Engineer: How does an antibody grip a site where charged side chains sit among valines and cysteines, mostly along strands and loops? The target is a DUF5817 domain-containing protein from Nitrososphaerota.

Target sequence: MGRLYRIVRCSSCGNLQITSARKRFRCVRCGAVQDVSSVKPLYATEDSRRARMVLAELKSRGRISGFRKPAGMKRG

Starting antibody Fv: VH: EVQLVQSGAEVKKPGESLKISCKGSGYTSTVSSIGWVRQMPGKGLEWMGIINPELGYTRYSPSFQGQVTISADKSITTAYLQWSSLKASDTAMYYCARLDFDDEGLMILLWGQGTLVTVSS VL: DIVMTQTPLSSPVTLGQPASISCRSSQSLLTSDGTNIFSWLQQRPGQPPRLLIYEGSNRASGVPDRFSGSGAGTDFTLKISRVEAEDVGVYYCMQDFKGTWTFGGGTKVEIK

Computed backbone of the complex, before any changes:
Amino acid sequence: MGRLYRIVRCSSCGNLQITSARKRFRCVRCGAVQDVSSVKPLYATEDSRRARMVLAELKSRGRISGFRKPAGMKRG
Amino acid sequence: EVQLVQSGAEVKKPGESLKISCKGSGYTSTVSSIGWVRQMPGKGLEWMGIINPELGYTRYSPSFQGQVTISADKSITTAYLQWSSLKASDTAMYYCARLDFDDEGLMILLWGQGTLVTVSS
Amino acid sequence: DIVMTQTPLSSPVTLGQPASISCRSSQSLLTSDGTNIFSWLQQRPGQPPRLLIYEGSNRASGVPDRFSGSGAGTDFTLKISRVEAEDVGVYYCMQDFKGTWTFGGGTKVEIK
Repeated sequence: MGRLYRIVRCSSCGNLQITSARKRFRCVRCGAVQDVSSVKPLYATEDSRRARMVLAELKSRGRISGFRKPAGMKRG
Repeated sequence: EVQLVQSGAEVKKPGESLKISCKGSGYTSTVSSIGWVRQMPGKGLEWMGIINPELGYTRYSPSFQGQVTISADKSITTAYLQWSSLKASDTAMYYCARLDFDDEGLMILLWGQGTLVTVSS
Repeated sequence: DIVMTQTPLSSPVTLGQPASISCRSSQSLLTSDGTNIFSWLQQRPGQPPRLLIYEGSNRASGVPDRFSGSGAGTDFTLKISRVEAEDVGVYYCMQDFKGTWTFGGGTKVEIK
């Protein structure tokens, strides 16, 4: 079974990051700990390169209203 | 084997600068954050700050903001703690520590062996 | 900031007898799924700290089962069921929940 990469938003500081953790992750910006099960990922994929590309697009689109879902993996 | 190895003990005079190091080995520890902790003689543990060397994020405890500089060189998996002008009250043991979660959600907490810094006239 | 208040400051015990250490945090350390982001550390004389208990009650690898952690939210307890000579040292509670690390003041366990 391949590793699943999720794009998540930190509920404490708003930072977007990729996590492959199954239970808990730590925000890379503010350090706050969150349960993976308590967040709704913005995107998920088994392809780490694709996850990085989508994260970069989401960060750039955060300054412009109207996010577009990338082609490929459905929101999980 | 995953280790954090710190630089050796230092004996300094007030006013001198100092940079001590914490090198990760045996794993990809440079993608995880490294924290620094002070322990004054006979006293408890005090968090000083943390750096994520891959993403460039650094955070300081309010008590240490402006008092020290935390930096890293990700190319050699090394974090640094630095003073521009040491005081006698900086005499302490300094630990580095890696704190994170692995893929299964288990806590990772690894400590370096400590660097004793003695500052005296 | 989250303050960690640890008692007692010193716990002299007779070899083979139990020891109990308490820690209170100024804020709840529970995640939304009910996990305590709370740890116990052991520091033997002359050594760096080591992880003893994580998530309030889980023993780290290699920690003997005479060590047990309990509690939730704001109140946590470490028990040593039968203190051995190797258990001498200072024990710290620690939280790392909200991006800062804070430690309790420490409890020195020693054989009387």

Analyst: Every structure here is computed, and every binding outcome is inferred from those models, not measured. HC and LC denote the antibody's heavy and light chains, each numbered sequentially. Each candidate is compared with the reference, the best design so far.

Engineer: What does HC Phe101Trp do in CDR-H3?

Analyst: It is expected to hurt badly. Phenylalanine rests against target Arg24, Phe25 and Val33, while the tryptophan candidate has no reliable placement. The larger ring may not fit there.

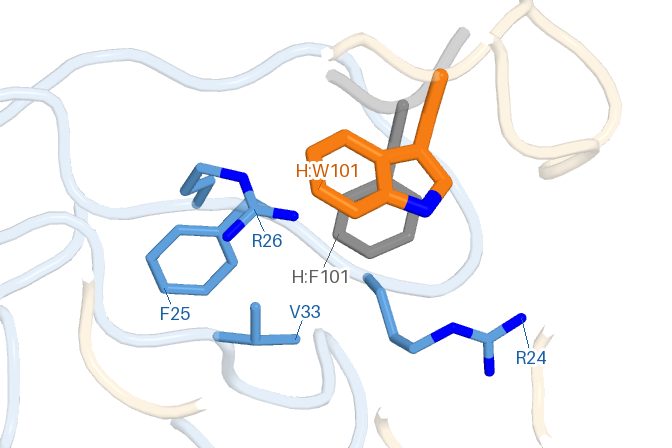
HC Phe101Trp overlaid on the reference pose near target Arg24, Phe25 and Val33, with the old side chain gray, the new orange and target residues blue. The close-ups each come from a single predicted structure, whose polar contacts are dashed; the discussion ignores those that don't recur across predictions.

Engineer: And HC Arg59Met in CDR-H2?

Analyst: That is a poorer predicted binder. Arginine hydrogen-bonds to the backbone of target Arg29 and Cys30. The new pose is uncertain, but methionine's side chain cannot donate those bonds.

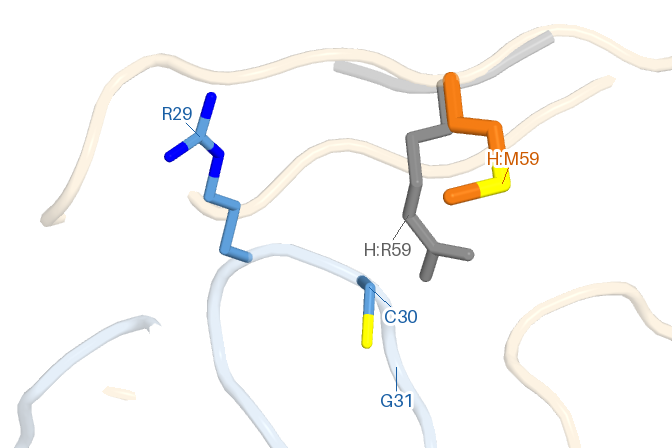
HC Arg59Met beside target Arg29, Cys30 and Gly31.

Engineer: What about HC Asp100Tyr/LC Asp33His?

Analyst: The pair is predicted to diminish binding. HC Asp100 has no stable target contact, whereas LC Asp33, in CDR-L1, makes a backbone hydrogen bond to target Asp35 despite their like charges. The candidate's contacts are unresolved, and neither mutation can be blamed alone.

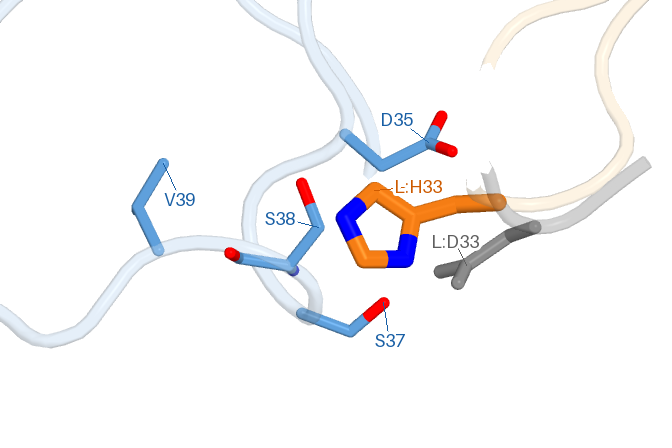
LC Asp33His overlaid on the reference pose near target Asp35, Ser37 and Ser38.

Engineer: How does LC Ile37Val fare?

Analyst: It is predicted to bind far more weakly. This CDR-L1 isoleucine lies against target Val33. Losing one carbon may loosen that packing, though there is no dependable pose to explain so large an effect.

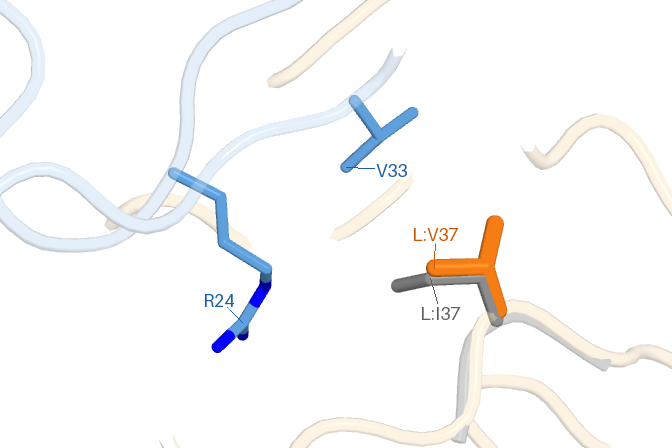
LC Ile37Val overlaid on the reference pose near target Arg24 and Val33.

Engineer: And LC Phe38Leu/Asp96Thr?

Analyst: This is expected to be a much weaker binder. LC Phe38 makes no consistent contact, but LC Asp96, in CDR-L3, holds target Arg26 through a salt bridge and a backbone hydrogen bond. Losing the charge is a plausible cause, although the mutations come together and the new geometry is unclear.

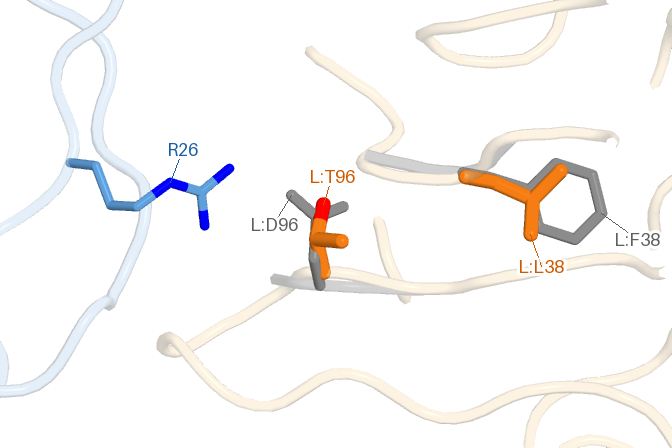
LC Phe38Leu/Asp96Thr overlaid on the reference pose near target Arg26.

Engineer: What happens with LC Ser32Trp in CDR-L1?

Analyst: It is predicted to diminish binding sharply. Serine hydrogen-bonds to target Asp35. Tryptophan removes the hydroxyl and adds bulk, perhaps why no convincing complex emerges.

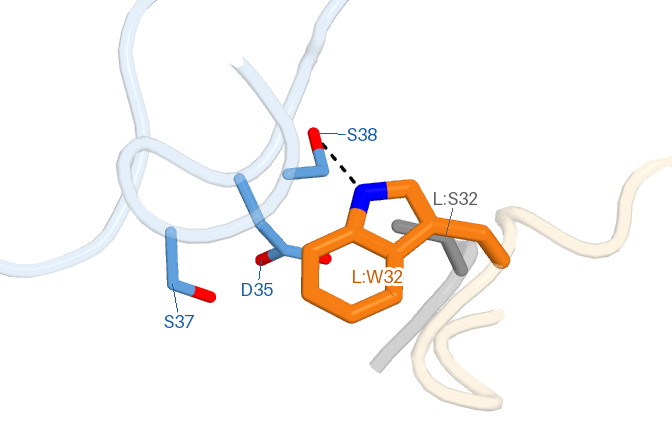
LC Ser32Trp beside target Asp35, Ser37 and Ser38.

Engineer: And next door, LC Asp33Ile?

Analyst: That is a far poorer predicted binder, with no trustworthy pose. It removes the like charge near target Asp35, so aspartate presumably offers something that outweighs the repulsion. The starting contacts do not show what.

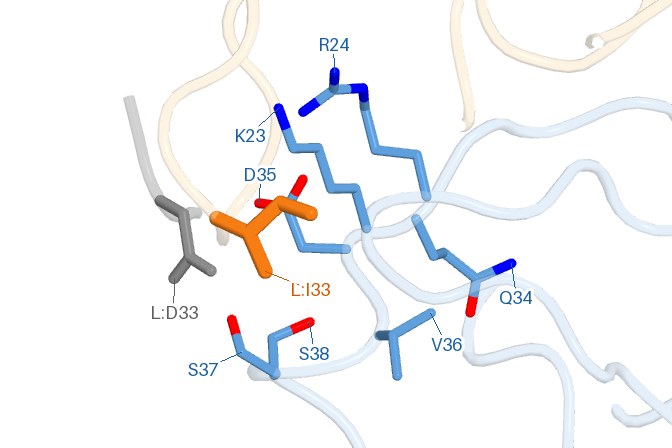
LC Asp33Ile overlaid on the reference pose near target Lys23, Arg24 and Asp35.

Engineer: What about LC Ser32Arg/Phe97Leu?

Analyst: Together they are expected to hurt. The serine that bonds to target Asp35 goes, as does the CDR-L3 ring resting on target Val33. Arginine could in principle pair with aspartate, but the model is too uncertain to show that, and the two effects cannot be separated.

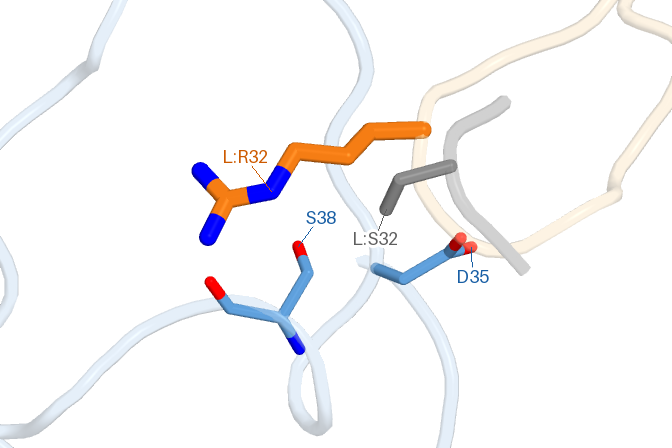
LC Ser32Arg overlaid on the reference pose near target Asp35 and Ser38.

Engineer: How about LC Gly99Gln in CDR-L3?

Analyst: It is predicted to bind much more weakly. Glycine just grazes target Cys30, Gly31 and Ala32. The candidate cannot be placed reliably, possibly because that approach leaves no room for a long side chain.

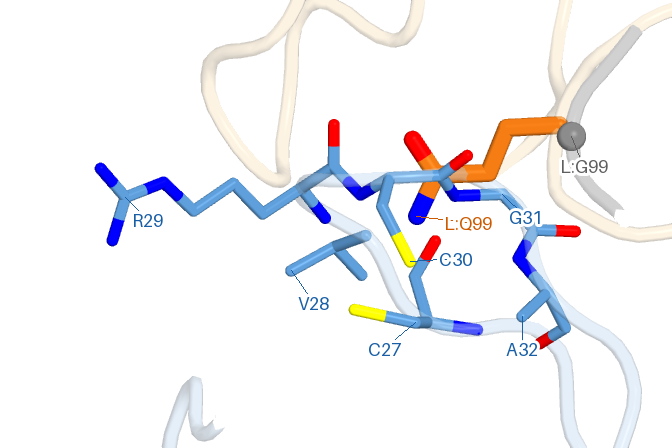
LC Gly99Gln overlaid on the reference pose near target Cys27 through Ala32.

Engineer: And HC Asn52Arg in CDR-H2?

Analyst: This is expected to be a weaker binder. Asparagine lightly brushes target Val28. Arginine's position is unresolved, but a long cation may suit this arginine-rich surface poorly. The starting design is still the reference.

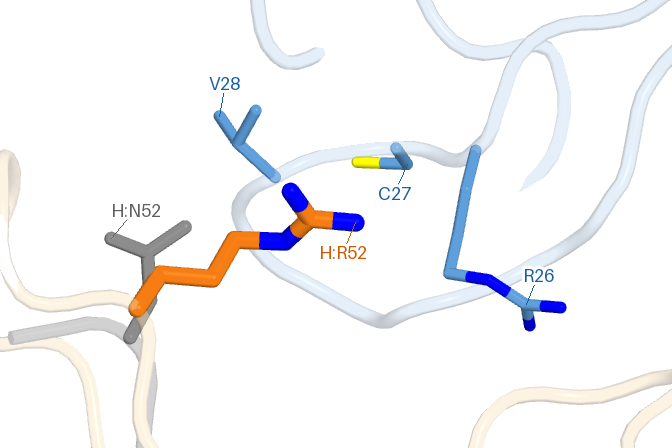
HC Asn52Arg beside target Arg26, Cys27 and Val28.

Engineer: What does LC Phe97Ile do?

Analyst: It is predicted to bind more tightly and becomes the reference. The backbone-to-backbone hydrogen bond with target Val33 survives, while the ring's packing disappears, along with the backbone bond from HC Gly105 to target Arg24. These contacts do not explain the gain. Perhaps beta-branched isoleucine favors the extended backbone that pairs with a strand.

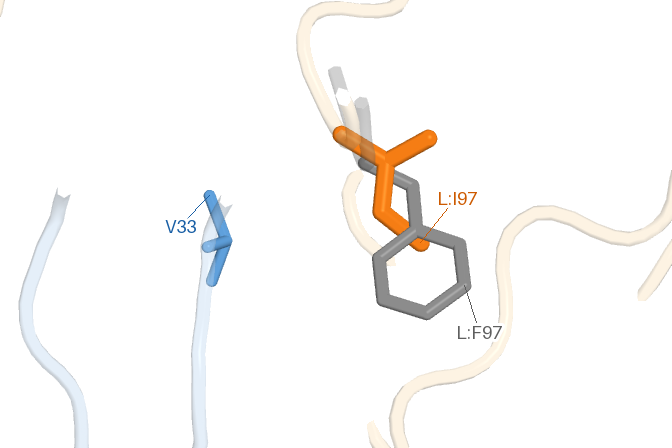
LC Phe97Ile beside target Val33.

Engineer: On that background, what about HC Phe101Tyr?

Analyst: It is expected to hurt greatly. Phenylalanine here nestles among target Arg24, Phe25, Arg26 and Val33, and adding a hydroxyl leaves no credible pose. As with tryptophan, limited space is a reasonable inference.

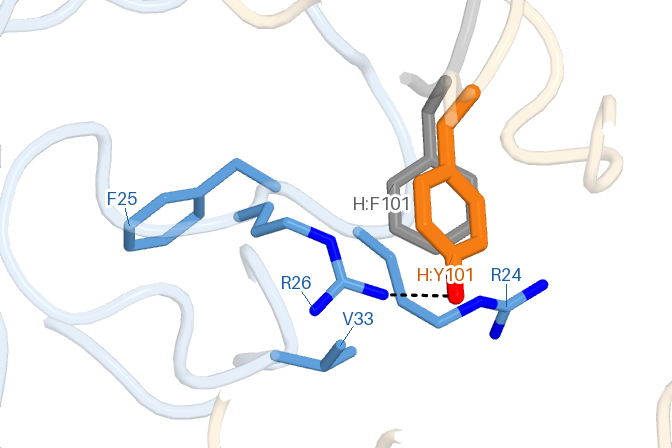
HC Phe101Tyr beside target Arg24, Phe25, Arg26 and Val33.

Engineer: And HC Leu55Ser/LC Thr100Tyr?

Analyst: Predicted binding is essentially unchanged, so the reference stays. In CDR-H2, serine only skims target Val28 where leucine packed against it, and HC Tyr57 loses its contact with that valine too. LC position 100 has no lasting contact either way. That packing may be dispensable, unless the mutations offset each other.

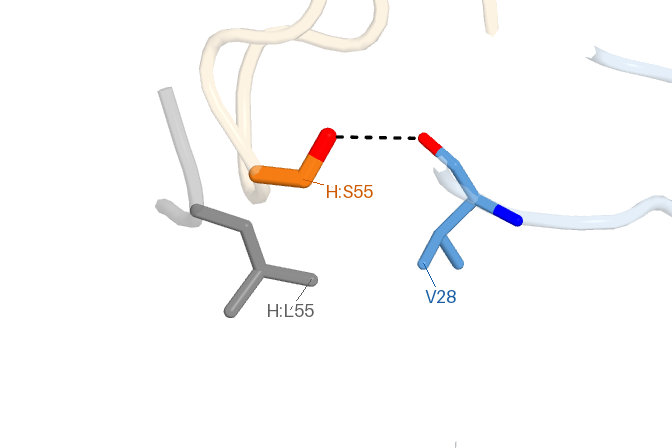
HC Leu55Ser beside target Val28.

Engineer: What about HC Ser33Leu in CDR-H1?

Analyst: It is expected to help, and is carried forward. Serine has no steady partner, while leucine lightly touches target Arg26, Cys27, Val28 and Gly31. HC Asn52 gains a hydrogen bond to the target's Val28 backbone, and HC Gly105 regains its bond to target Arg24. Leucine may fill a gap and settle the neighboring loops.

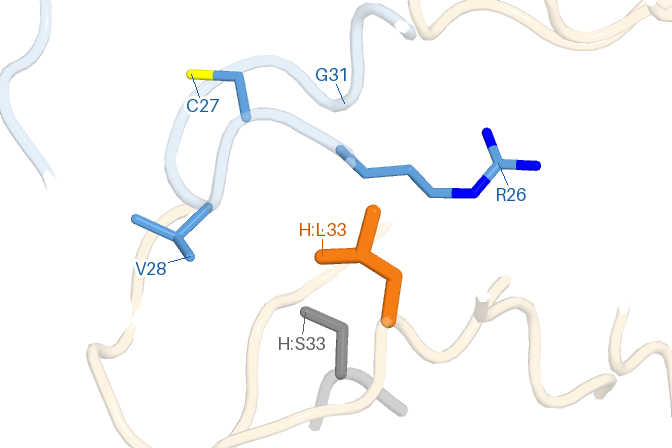
HC Ser33Leu beside target Arg26, Cys27, Val28 and Gly31.

Engineer: How does HC Val31Tyr/Met107Glu fare?

Analyst: The pair is predicted to boost binding and joins the reference. Neither old residue consistently reaches the target. Now the CDR-H1 tyrosine leans on target Val28, and the CDR-H3 glutamate forms a salt bridge with target Arg26. Covering a nonpolar side chain and pairing a charge could each contribute.

The pose also shifts. HC Phe101 trades target Phe25 for Val28, and HC Asp103 gains a hydrogen bond to target Thr19. The bonds from HC Gly105 to target Arg24 and from LC Thr31 to target Asp35 are lost.

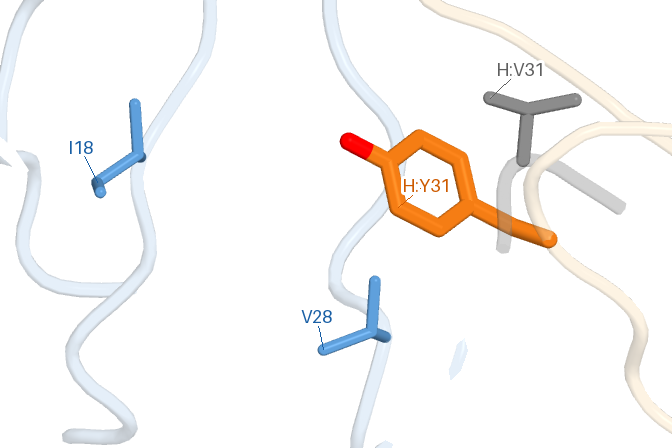
HC Val31Tyr beside target Ile18 and Val28.

Engineer: And LC Ser32Tyr?

Analyst: That is a poorer predicted binder. Tyrosine keeps the backbone bond to target Asp35 and reaches target Ser38, but serine's side-chain bond to Asp35 is gone. HC Asp103 also swaps target Thr19 and Ser20 for a salt bridge with target Arg3. Alongside the tryptophan and arginine candidates, this suggests that position 32 suits a small hydrogen-bond donor.

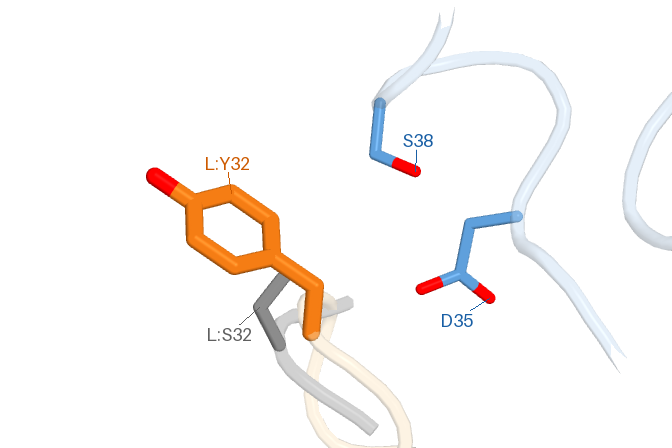
LC Ser32Tyr near target Asp35 and Ser38, with the reference overlaid on the new pose.

Engineer: What about HC Leu33Phe/Phe101Asn?

Analyst: It is predicted to bind more weakly. HC Phe33 presses against target Arg26, Val28 and Gly31, where leucine's contacts were light. However, HC Asn101 keeps only target Arg26, losing Val28, and in the shifted pose HC Asp103 releases target Thr19 and Ser20. Those losses may outweigh the added packing, with either mutation responsible.

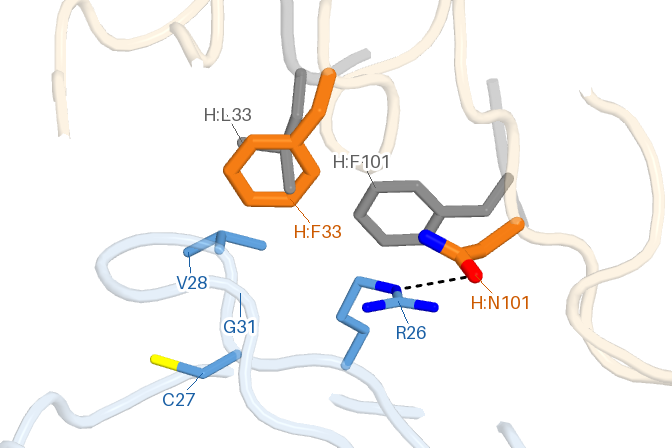
HC Leu33Phe/Phe101Asn beside target Arg26, Cys27, Val28 and Gly31.

Engineer: And HC Asp103Tyr in CDR-H3?

Analyst: It is expected to hurt. Aspartate's side chain hydrogen-bonds to target Thr19 and Ser20. Tyrosine lies against target Tyr5 and bonds to target Thr19, Ser20 and Ala21 only through its backbone. A compact carboxylate seems to suit those hydroxyls better, even though the candidate gains contacts elsewhere with target Ile18 and Arg3.

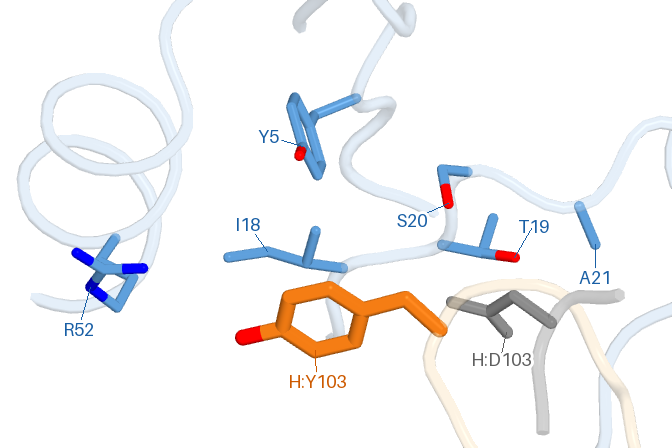
HC Asp103Tyr beside target Tyr5, Thr19, Ser20 and Ala21.

Engineer: Which design ranks highest overall?

Analyst: The one carrying HC Val31Tyr/Ser33Leu/Met107Glu and LC Phe97Ile. It is expected to be a much stronger binder than the start, with moderate confidence in its modelled interface.

Final sequence: VH: EVQLVQSGAEVKKPGESLKISCKGSGYTSTYSLIGWVRQMPGKGLEWMGIINPELGYTRYSPSFQGQVTISADKSITTAYLQWSSLKASDTAMYYCARLDFDDEGLEILLWGQGTLVTVSS VL: DIVMTQTPLSSPVTLGQPASISCRSSQSLLTSDGTNIFSWLQQRPGQPPRLLIYEGSNRASGVPDRFSGSGAGTDFTLKISRVEAEDVGVYYCMQDIKGTWTFGGGTKVEIK

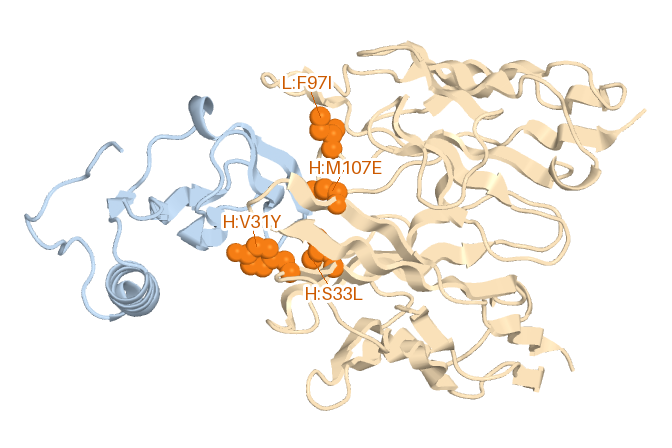
The final complex, with the target pale blue, the binder pale orange and side chains that differ from the start as orange spheres.

Engineer: So what does this target want from a binder?

Analyst: The predictions favor carboxylates facing the target's arginines: LC Asp96 and HC Glu107 at Arg26, LC Asp33 and LC Glu55 at Arg24, and HC Glu104 at Arg3. They favor compact polar residues for hydrogen bonds, with LC Ser32 at target Asp35, HC Asp103 at target Thr19 and Ser20, and HC Asn52 at the target's Val28 backbone.

Nonpolar contacts appear to need careful sizing. HC Tyr31, Leu33 and Phe101 gather around target Val28, while LC Ile97 pairs with the target's Val33 backbone without needing a ring. The predictions also favor keeping HC Arg59, and they disfavor enlarging HC Phe101, LC Ser32 or LC Gly99, shortening LC Ile37, or placing arginine at HC position 52.